Variants of an antibody Fv against the ATP-binding protein CysA

The starting design was an antibody Fv modelled with loops from both chains resting on bacterial CysA, the ATP-binding protein of a sulfate/thiosulfate importer. All structures and changes in binding described here were computed, not measured.

Target sequence: MKELRITGATVRFGDKTVLDNFSLALPLEGITALSAPSGSGKTTLMRVIAGLQSGESGTVDGPAPRDIAVLFQEDRLLPWRTVEEHITDVLPPKRRQEADRWLALAELTGEEKSFPSALSGGMCRRLALARTLALGRALYLLDEPFNGVDPPRIGRMLSRIREQGVPVLLASHDRQVLDLADRVIVLDGPPLRVVP

Starting design: VH: QVQLVQSGAEVKKPGSSVKVSCKASGGIRDDYAVHWVRQAPGQGLEWMGGIIMISGTADYNQRFKGRVTITADESTSTAYMELSSLRSEDTAVYYCARPGLLFFKGGGFEYWGQGTLVTVSS VL: DIVMTQTPLSLSVTPGQPASISCRSSQSLLDVDGVSALHWYLQKPGQSPQLLIYFASNRASGVPDRFSGSGSGTDFTLKISRVEAEDVGVYYCMQARTLPLTFGQGTKLEIK

Residues were numbered sequentially along each chain, not by an antibody scheme. The light chain lay along the target loop from Asp75 to Trp80. Heavy-chain CDR-H2 sat against target Asp89, Val90 and Pro92, CDR-H1 reached target Ile68 and Leu135, and CDR-H3 met target Arg47, Leu52, Phe72, Arg76 and Leu78. Each candidate was made from and compared with the working design, the best up to that point.

(1) Valine in place of light-chain Leu99 was predicted to leave binding essentially unchanged. Both side chains packed against target Trp80, suggesting that a smaller aliphatic group in CDR-L3 could cover the indole adequately. The working design kept leucine.

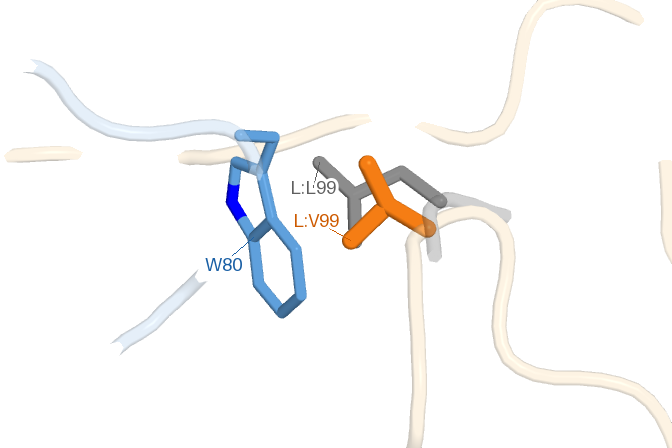
Valine (orange) in place of light-chain Leu99 (gray), with target Trp80 (blue). In every panel, a dashed line is a polar contact in that particular model; the discussion ignores those that don't recur across predictions.

(2) Histidine in place of heavy-chain Ser55, valine in place of heavy-chain Leu101 and tryptophan in place of light-chain Leu99 were predicted to impair binding severely. Ser55 had hydrogen-bonded to the backbone of target Asp89, while Leu101 and Leu99 had rested on target Leu52 and Trp80, respectively. The candidate could not be placed reliably and was dropped. Crowding by the two larger rings was plausible, but no edit could be singled out.

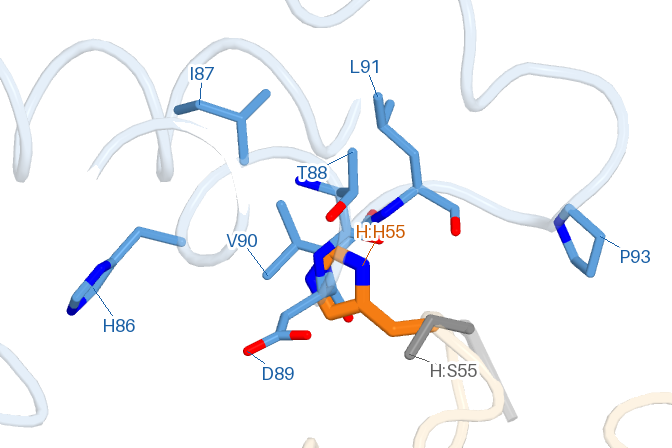
Histidine in place of heavy-chain Ser55, laid onto the earlier pose, with target His86 through Leu91 and Pro93.

(3) Leucine in place of heavy-chain Arg29, with glutamine in place of heavy-chain Phe103, was expected to reduce affinity greatly. Arg29 had hydrogen-bonded to the backbone of target Ile68, albeit near the like charge of target Arg137, and Phe103 had leaned on target Arg76. Neither replacement held a stable contact. Losing both attachments may have outweighed any relief of repulsion, and the pair was discarded.

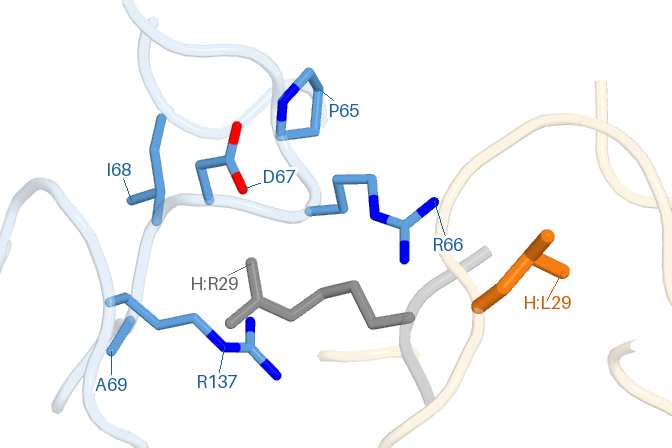
Leucine in place of heavy-chain Arg29, with target Pro65 through Ala69 and Arg137.

(4) Isoleucine in place of heavy-chain Phe104, tyrosine in place of light-chain Asp33 and isoleucine in place of light-chain Arg97 were together computed to be favorable. Phe104 had only grazed target Leu135, whereas Ile104 packed against target Asp75. Tyr33 gave up a hydrogen bond to the backbone of target Arg76, but removed a negative charge near Asp75 and lay against target Arg76 and Cys124. Ile97 kept the contact with target Pro79, a nonpolar ring suited to an aliphatic partner. Any of these could have contributed, and all three entered the working design.

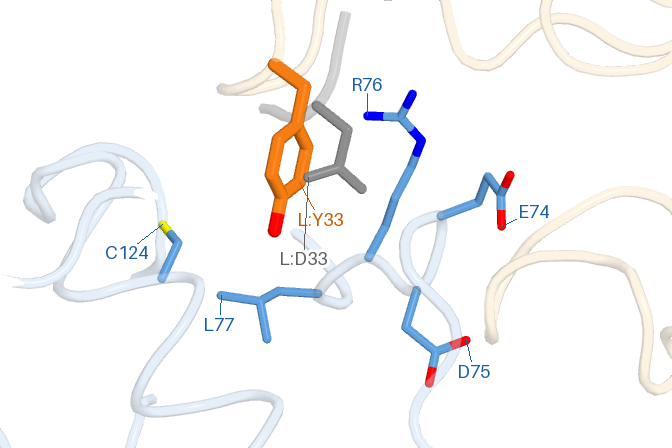
Tyrosine in place of light-chain Asp33, with target Glu74 through Leu77 and Cys124.

(5) Aspartate in place of light-chain Val35 was predicted to strengthen binding. Valine had scarcely reached target Arg76, whereas the new CDR-L1 carboxylate formed a salt bridge with it. This pairing probably explained the gain, even though light-chain Asp31 lost its own bridge to that arginine. Light-chain Tyr33 also acquired a hydrogen bond to the backbone of target Leu77. The edit was carried forward.

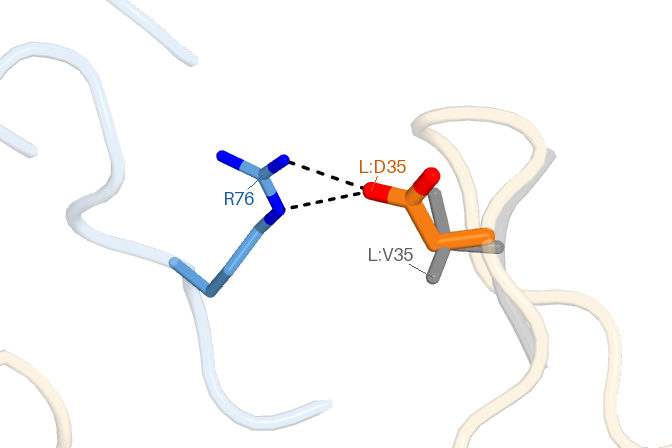
Aspartate in place of light-chain Val35, with target Arg76.

(6) Alanine in place of heavy-chain Thr57, valine in place of heavy-chain Leu102 and phenylalanine in place of light-chain Tyr33 were computed to be about neutral. Position 57 remained peripheral, and Val102 lost leucine's contacts with target Phe72 and Glu74. Lacking the hydroxyl, Phe33 could not hydrogen-bond to target Leu77, but its ring lay against target Arg76, Leu77 and Cys124. The losses were apparently minor or offset, and the edits were not adopted.

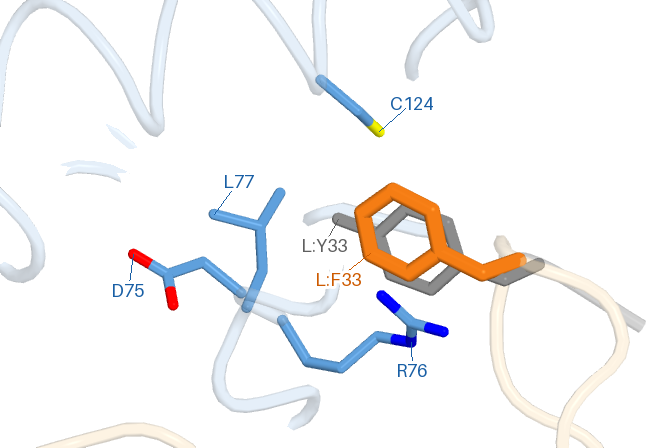
Phenylalanine in place of light-chain Tyr33, with target Asp75, Arg76, Leu77 and Cys124.

(7) Lysine in place of light-chain Asp31 was predicted to weaken binding sharply. Although Asp31 had been only marginally in contact with target Arg76, the pose shifted and lysine found no steady partner. Light-chain Asp35 lost its salt bridge to Arg76, and light-chain Val32 left target Pro116. A positive charge near the arginine probably unsettled the loop, and aspartate was retained.

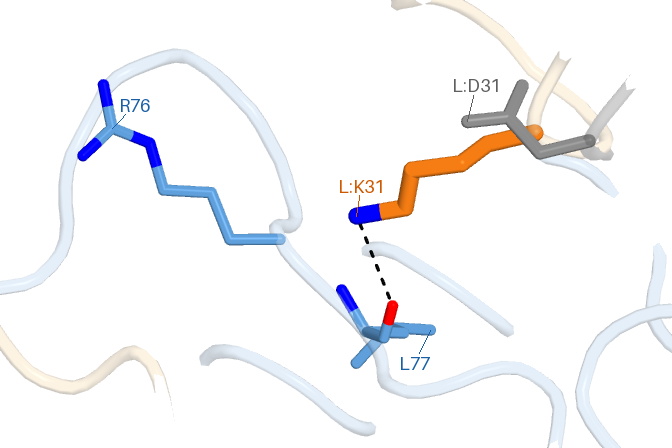
Lysine in place of light-chain Asp31, with target Arg76 and Leu77.

(8) Aspartate in place of heavy-chain Ile52 and asparagine in place of heavy-chain Ser55 were computed to be highly unfavorable. Both original residues had sat against target Asp89, with serine bonded to its backbone. No dependable pose emerged, so repulsion between Asp52 and target Asp89, or a poor fit of the larger asparagine, remained conjecture. Neither edit was kept.

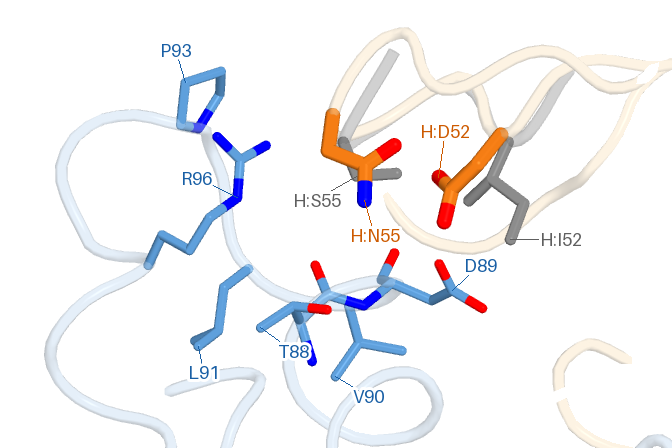
Aspartate and asparagine in place of heavy-chain Ile52 and Ser55, laid onto the earlier pose, with target Thr88 through Leu91, Pro93 and Arg96.

(9) With asparagine in place of light-chain Tyr33 and leucine in place of light-chain Ile97, affinity was expected to fall steeply. Leucine preserved the contact with target Pro79. Asparagine, however, only brushed target Glu74 through Arg76, losing tyrosine's packing on Arg76 and its bond to the backbone of target Leu77. Position 33 was thus the likelier cause, though it was not isolated. The working design stood.

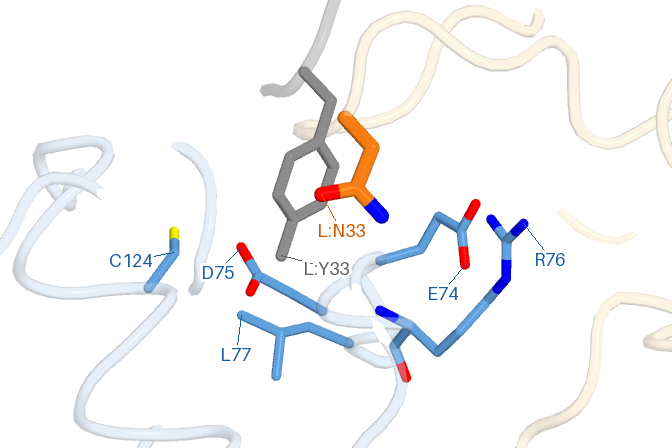
Asparagine in place of light-chain Tyr33, with target Glu74 through Leu77 and Cys124.

(10) Glycine in place of heavy-chain Lys105 and aspartate in place of light-chain Tyr33 were predicted to improve binding. Glycine gave up lysine's packing against target Leu78. Asp33 hydrogen-bonded to the backbone of target Asp75 and Arg76 and formed a salt bridge with Arg76, despite the nearby charge of Asp75. Light-chain Asp31 also regained its bridge. Aspartate was the starting residue at position 33 but had made no salt bridge then, so its value may have depended on its surroundings, including the absence of lysine. Both edits were carried forward.

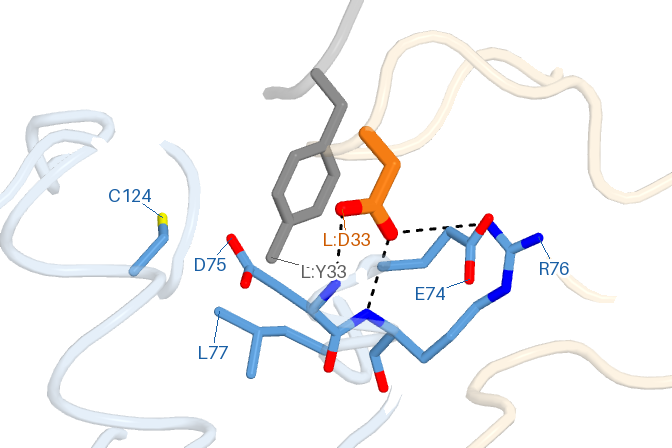
Aspartate in place of light-chain Tyr33, with target Glu74 through Leu77 and Cys124.

(11) Alanine in place of heavy-chain Ile104 was expected to have little effect on affinity. Contact with target Arg76 largely disappeared, while heavy-chain Ile28 and Arg29 gained contacts across target Ala50 to Leu52. Either the isoleucine contributed little or those gains compensated. The edit was not retained.

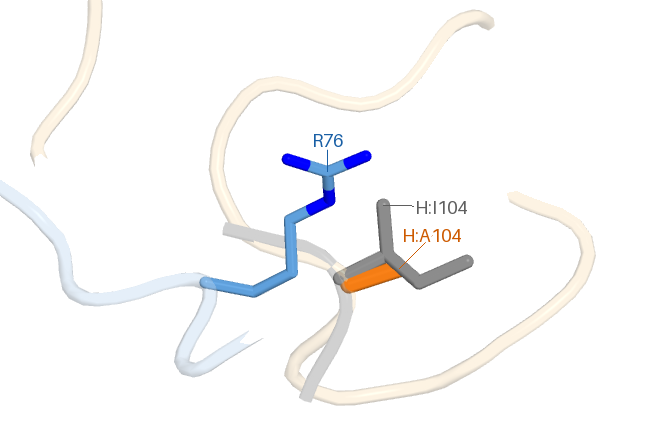
Alanine in place of heavy-chain Ile104, with target Arg76.

(12) Leucine in place of heavy-chain Phe103, asparagine in place of light-chain Asp33 and valine in place of light-chain Leu99 were predicted to impair binding. Position 103 moved from target Arg131 and Leu135 to target Val90. Asn33 kept the backbone hydrogen bonds but, being neutral, lost the salt bridge to target Arg76. Val99 still met target Trp80 and had been tolerated in candidate 1, which pointed toward the other two edits. The candidate was set aside.

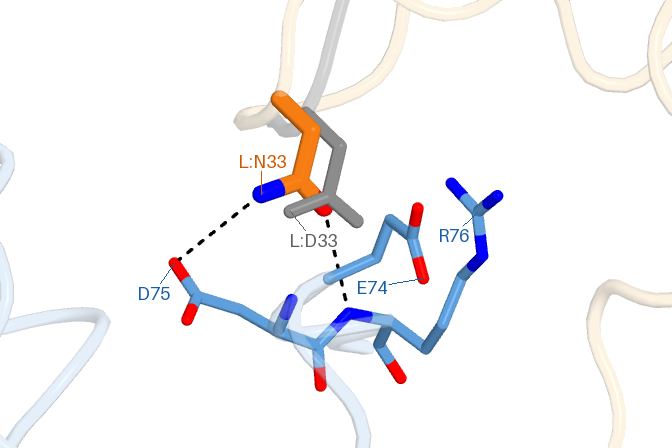
Asparagine in place of light-chain Asp33, with target Glu74, Asp75 and Arg76.

(13) Tryptophan in place of heavy-chain Ile104 left predicted binding about the same. The indole lay against target Leu78, whereas isoleucine had met target Arg76. Together with the alanine result, this suggested little demand for a particular size at this position. Isoleucine stayed.

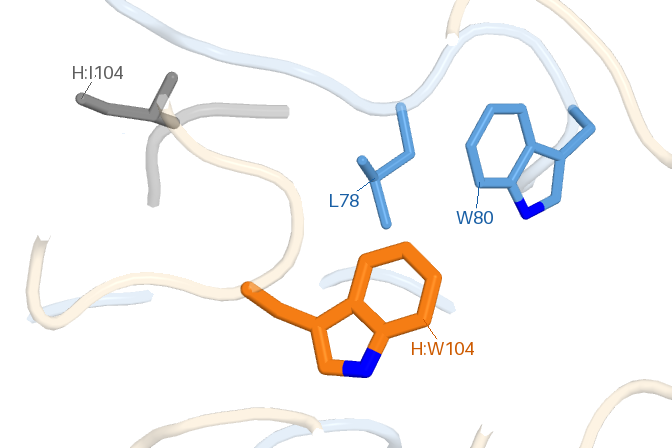
Tryptophan in place of heavy-chain Ile104, with the earlier binder laid onto the new pose beside target Leu78 and Trp80.

(14) Glutamine in place of both heavy-chain Asp30 and heavy-chain Ile54 was computed to be unfavorable. Gln30 exchanged a salt bridge with target Arg66 for contact with target Val70. Gln54 remained against target Val90 and Pro92 and added hydrogen bonds to the Val90 backbone and target Arg137. These bonds may not have repaid the lost charge pair or the cost of putting an amide on a nonpolar patch. The edits were dropped.

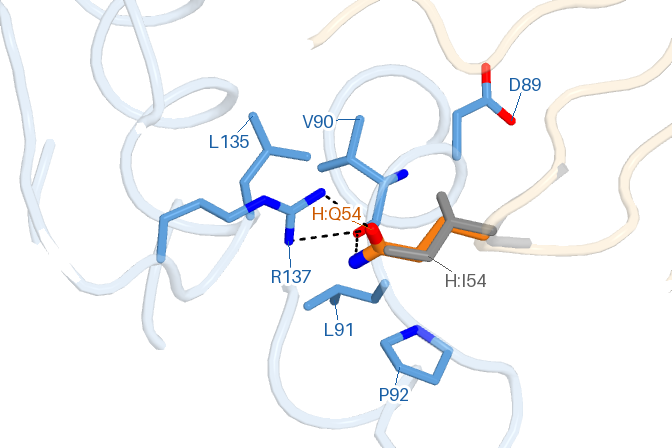
Glutamine in place of heavy-chain Ile54, with target Asp89 through Pro92, Leu135 and Arg137.

(15) Asparagine in place of heavy-chain Arg29 was expected neither to enhance nor to reduce affinity appreciably. The shorter residue lost hydrogen bonds to the backbone of target Pro65 and Ile68, while heavy-chain Asp31 gained contact with target Leu135. Those bonds appeared dispensable here, cautioning against blaming candidate 3 on the loss of arginine alone. The working design was unchanged.

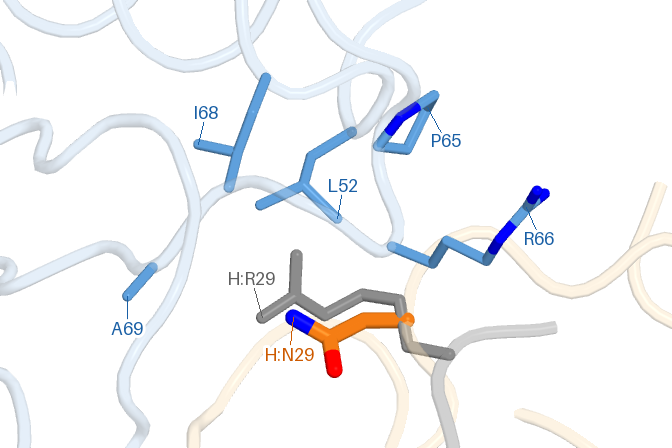
Asparagine in place of heavy-chain Arg29, with target Leu52, Pro65, Arg66, Ile68 and Ala69.

(16) Phenylalanine in place of light-chain Ala96 was computed to be roughly neutral. The ring packed against target Trp80, which alanine had hardly reached. The contacts did not explain why this brought no benefit, and alanine was kept.

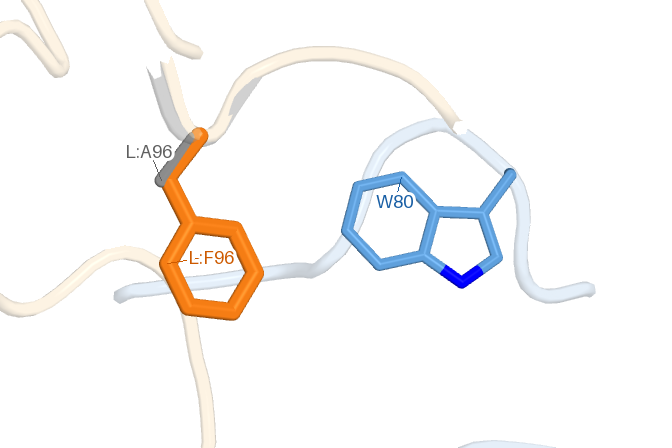
Phenylalanine in place of light-chain Ala96, with target Trp80.

(17) Three heavy-chain edits, glutamate in place of Asp31, glutamine in place of Phe103 and tryptophan in place of Ile104, were predicted to make little difference to binding. The longer Glu31 reached target Leu135 and formed a salt bridge with target Arg137. Gln103 lost the packing against target Arg131 and Leu135, while Trp104 left target Arg76 for Val90 and Arg131. The other two edits may therefore have covered the surface vacated by phenylalanine. None was adopted.

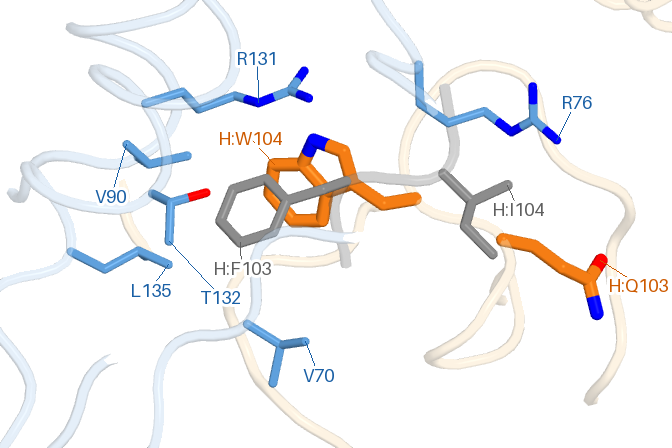
Tryptophan and glutamine in place of heavy-chain Ile104 and Phe103, with target Val70, Arg76, Val90, Arg131, Thr132 and Leu135.

Candidate 10 was the best overall, with a confidently modelled interface and much stronger predicted binding than the start. It differed from the start at heavy-chain Ile104 and Gly105 and light-chain Asp35 and Ile97.

Final design: VH: QVQLVQSGAEVKKPGSSVKVSCKASGGIRDDYAVHWVRQAPGQGLEWMGGIIMISGTADYNQRFKGRVTITADESTSTAYMELSSLRSEDTAVYYCARPGLLFIGGGGFEYWGQGTLVTVSS VL: DIVMTQTPLSLSVTPGQPASISCRSSQSLLDVDGDSALHWYLQKPGQSPQLLIYFASNRASGVPDRFSGSGSGTDFTLKISRVEAEDVGVYYCMQAITLPLTFGQGTKLEIK

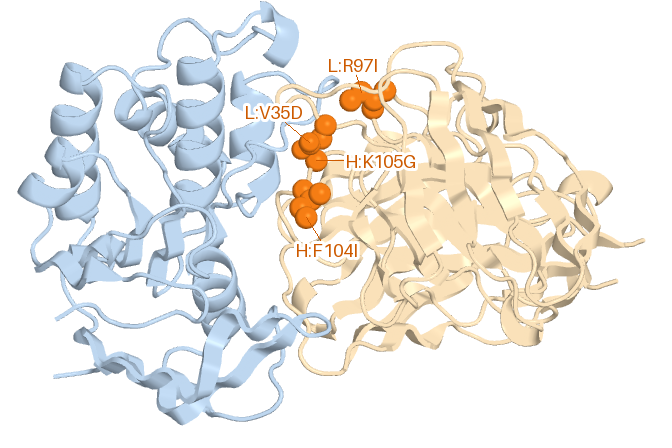
The final complex, with the target pale blue, the binder pale orange and side chains differing from the start as orange spheres.

The predictions favored acidic side chains around target Arg76, supplied by light-chain Asp31, Asp33 and Asp35. Single edits supported positions 31 and 35, while position 33 also accommodated aromatic rings. Nonpolar packing flanked this cluster: light-chain Val32 on target Leu77, Pro116 and Cys124, and aliphatic residues at light-chain 97 and 99 on target Pro79 and Trp80.

On the evidence of combined edits only, the predictions also favored keeping heavy-chain Ile52, Ile54 and the small, polar Ser55 against target Asp89 to Pro92, an acid at heavy-chain 30 for target Arg66, and cover for target Arg131 and Leu135, as given by heavy-chain Phe103. Heavy-chain 104 tolerated both small and large side chains. The clearest thing to avoid was a positive charge at light-chain 31. Asparagine at light-chain 33, polar replacements for the CDR-H2 isoleucines and larger residues at heavy-chain 55 appeared only in candidates predicted to bind more weakly.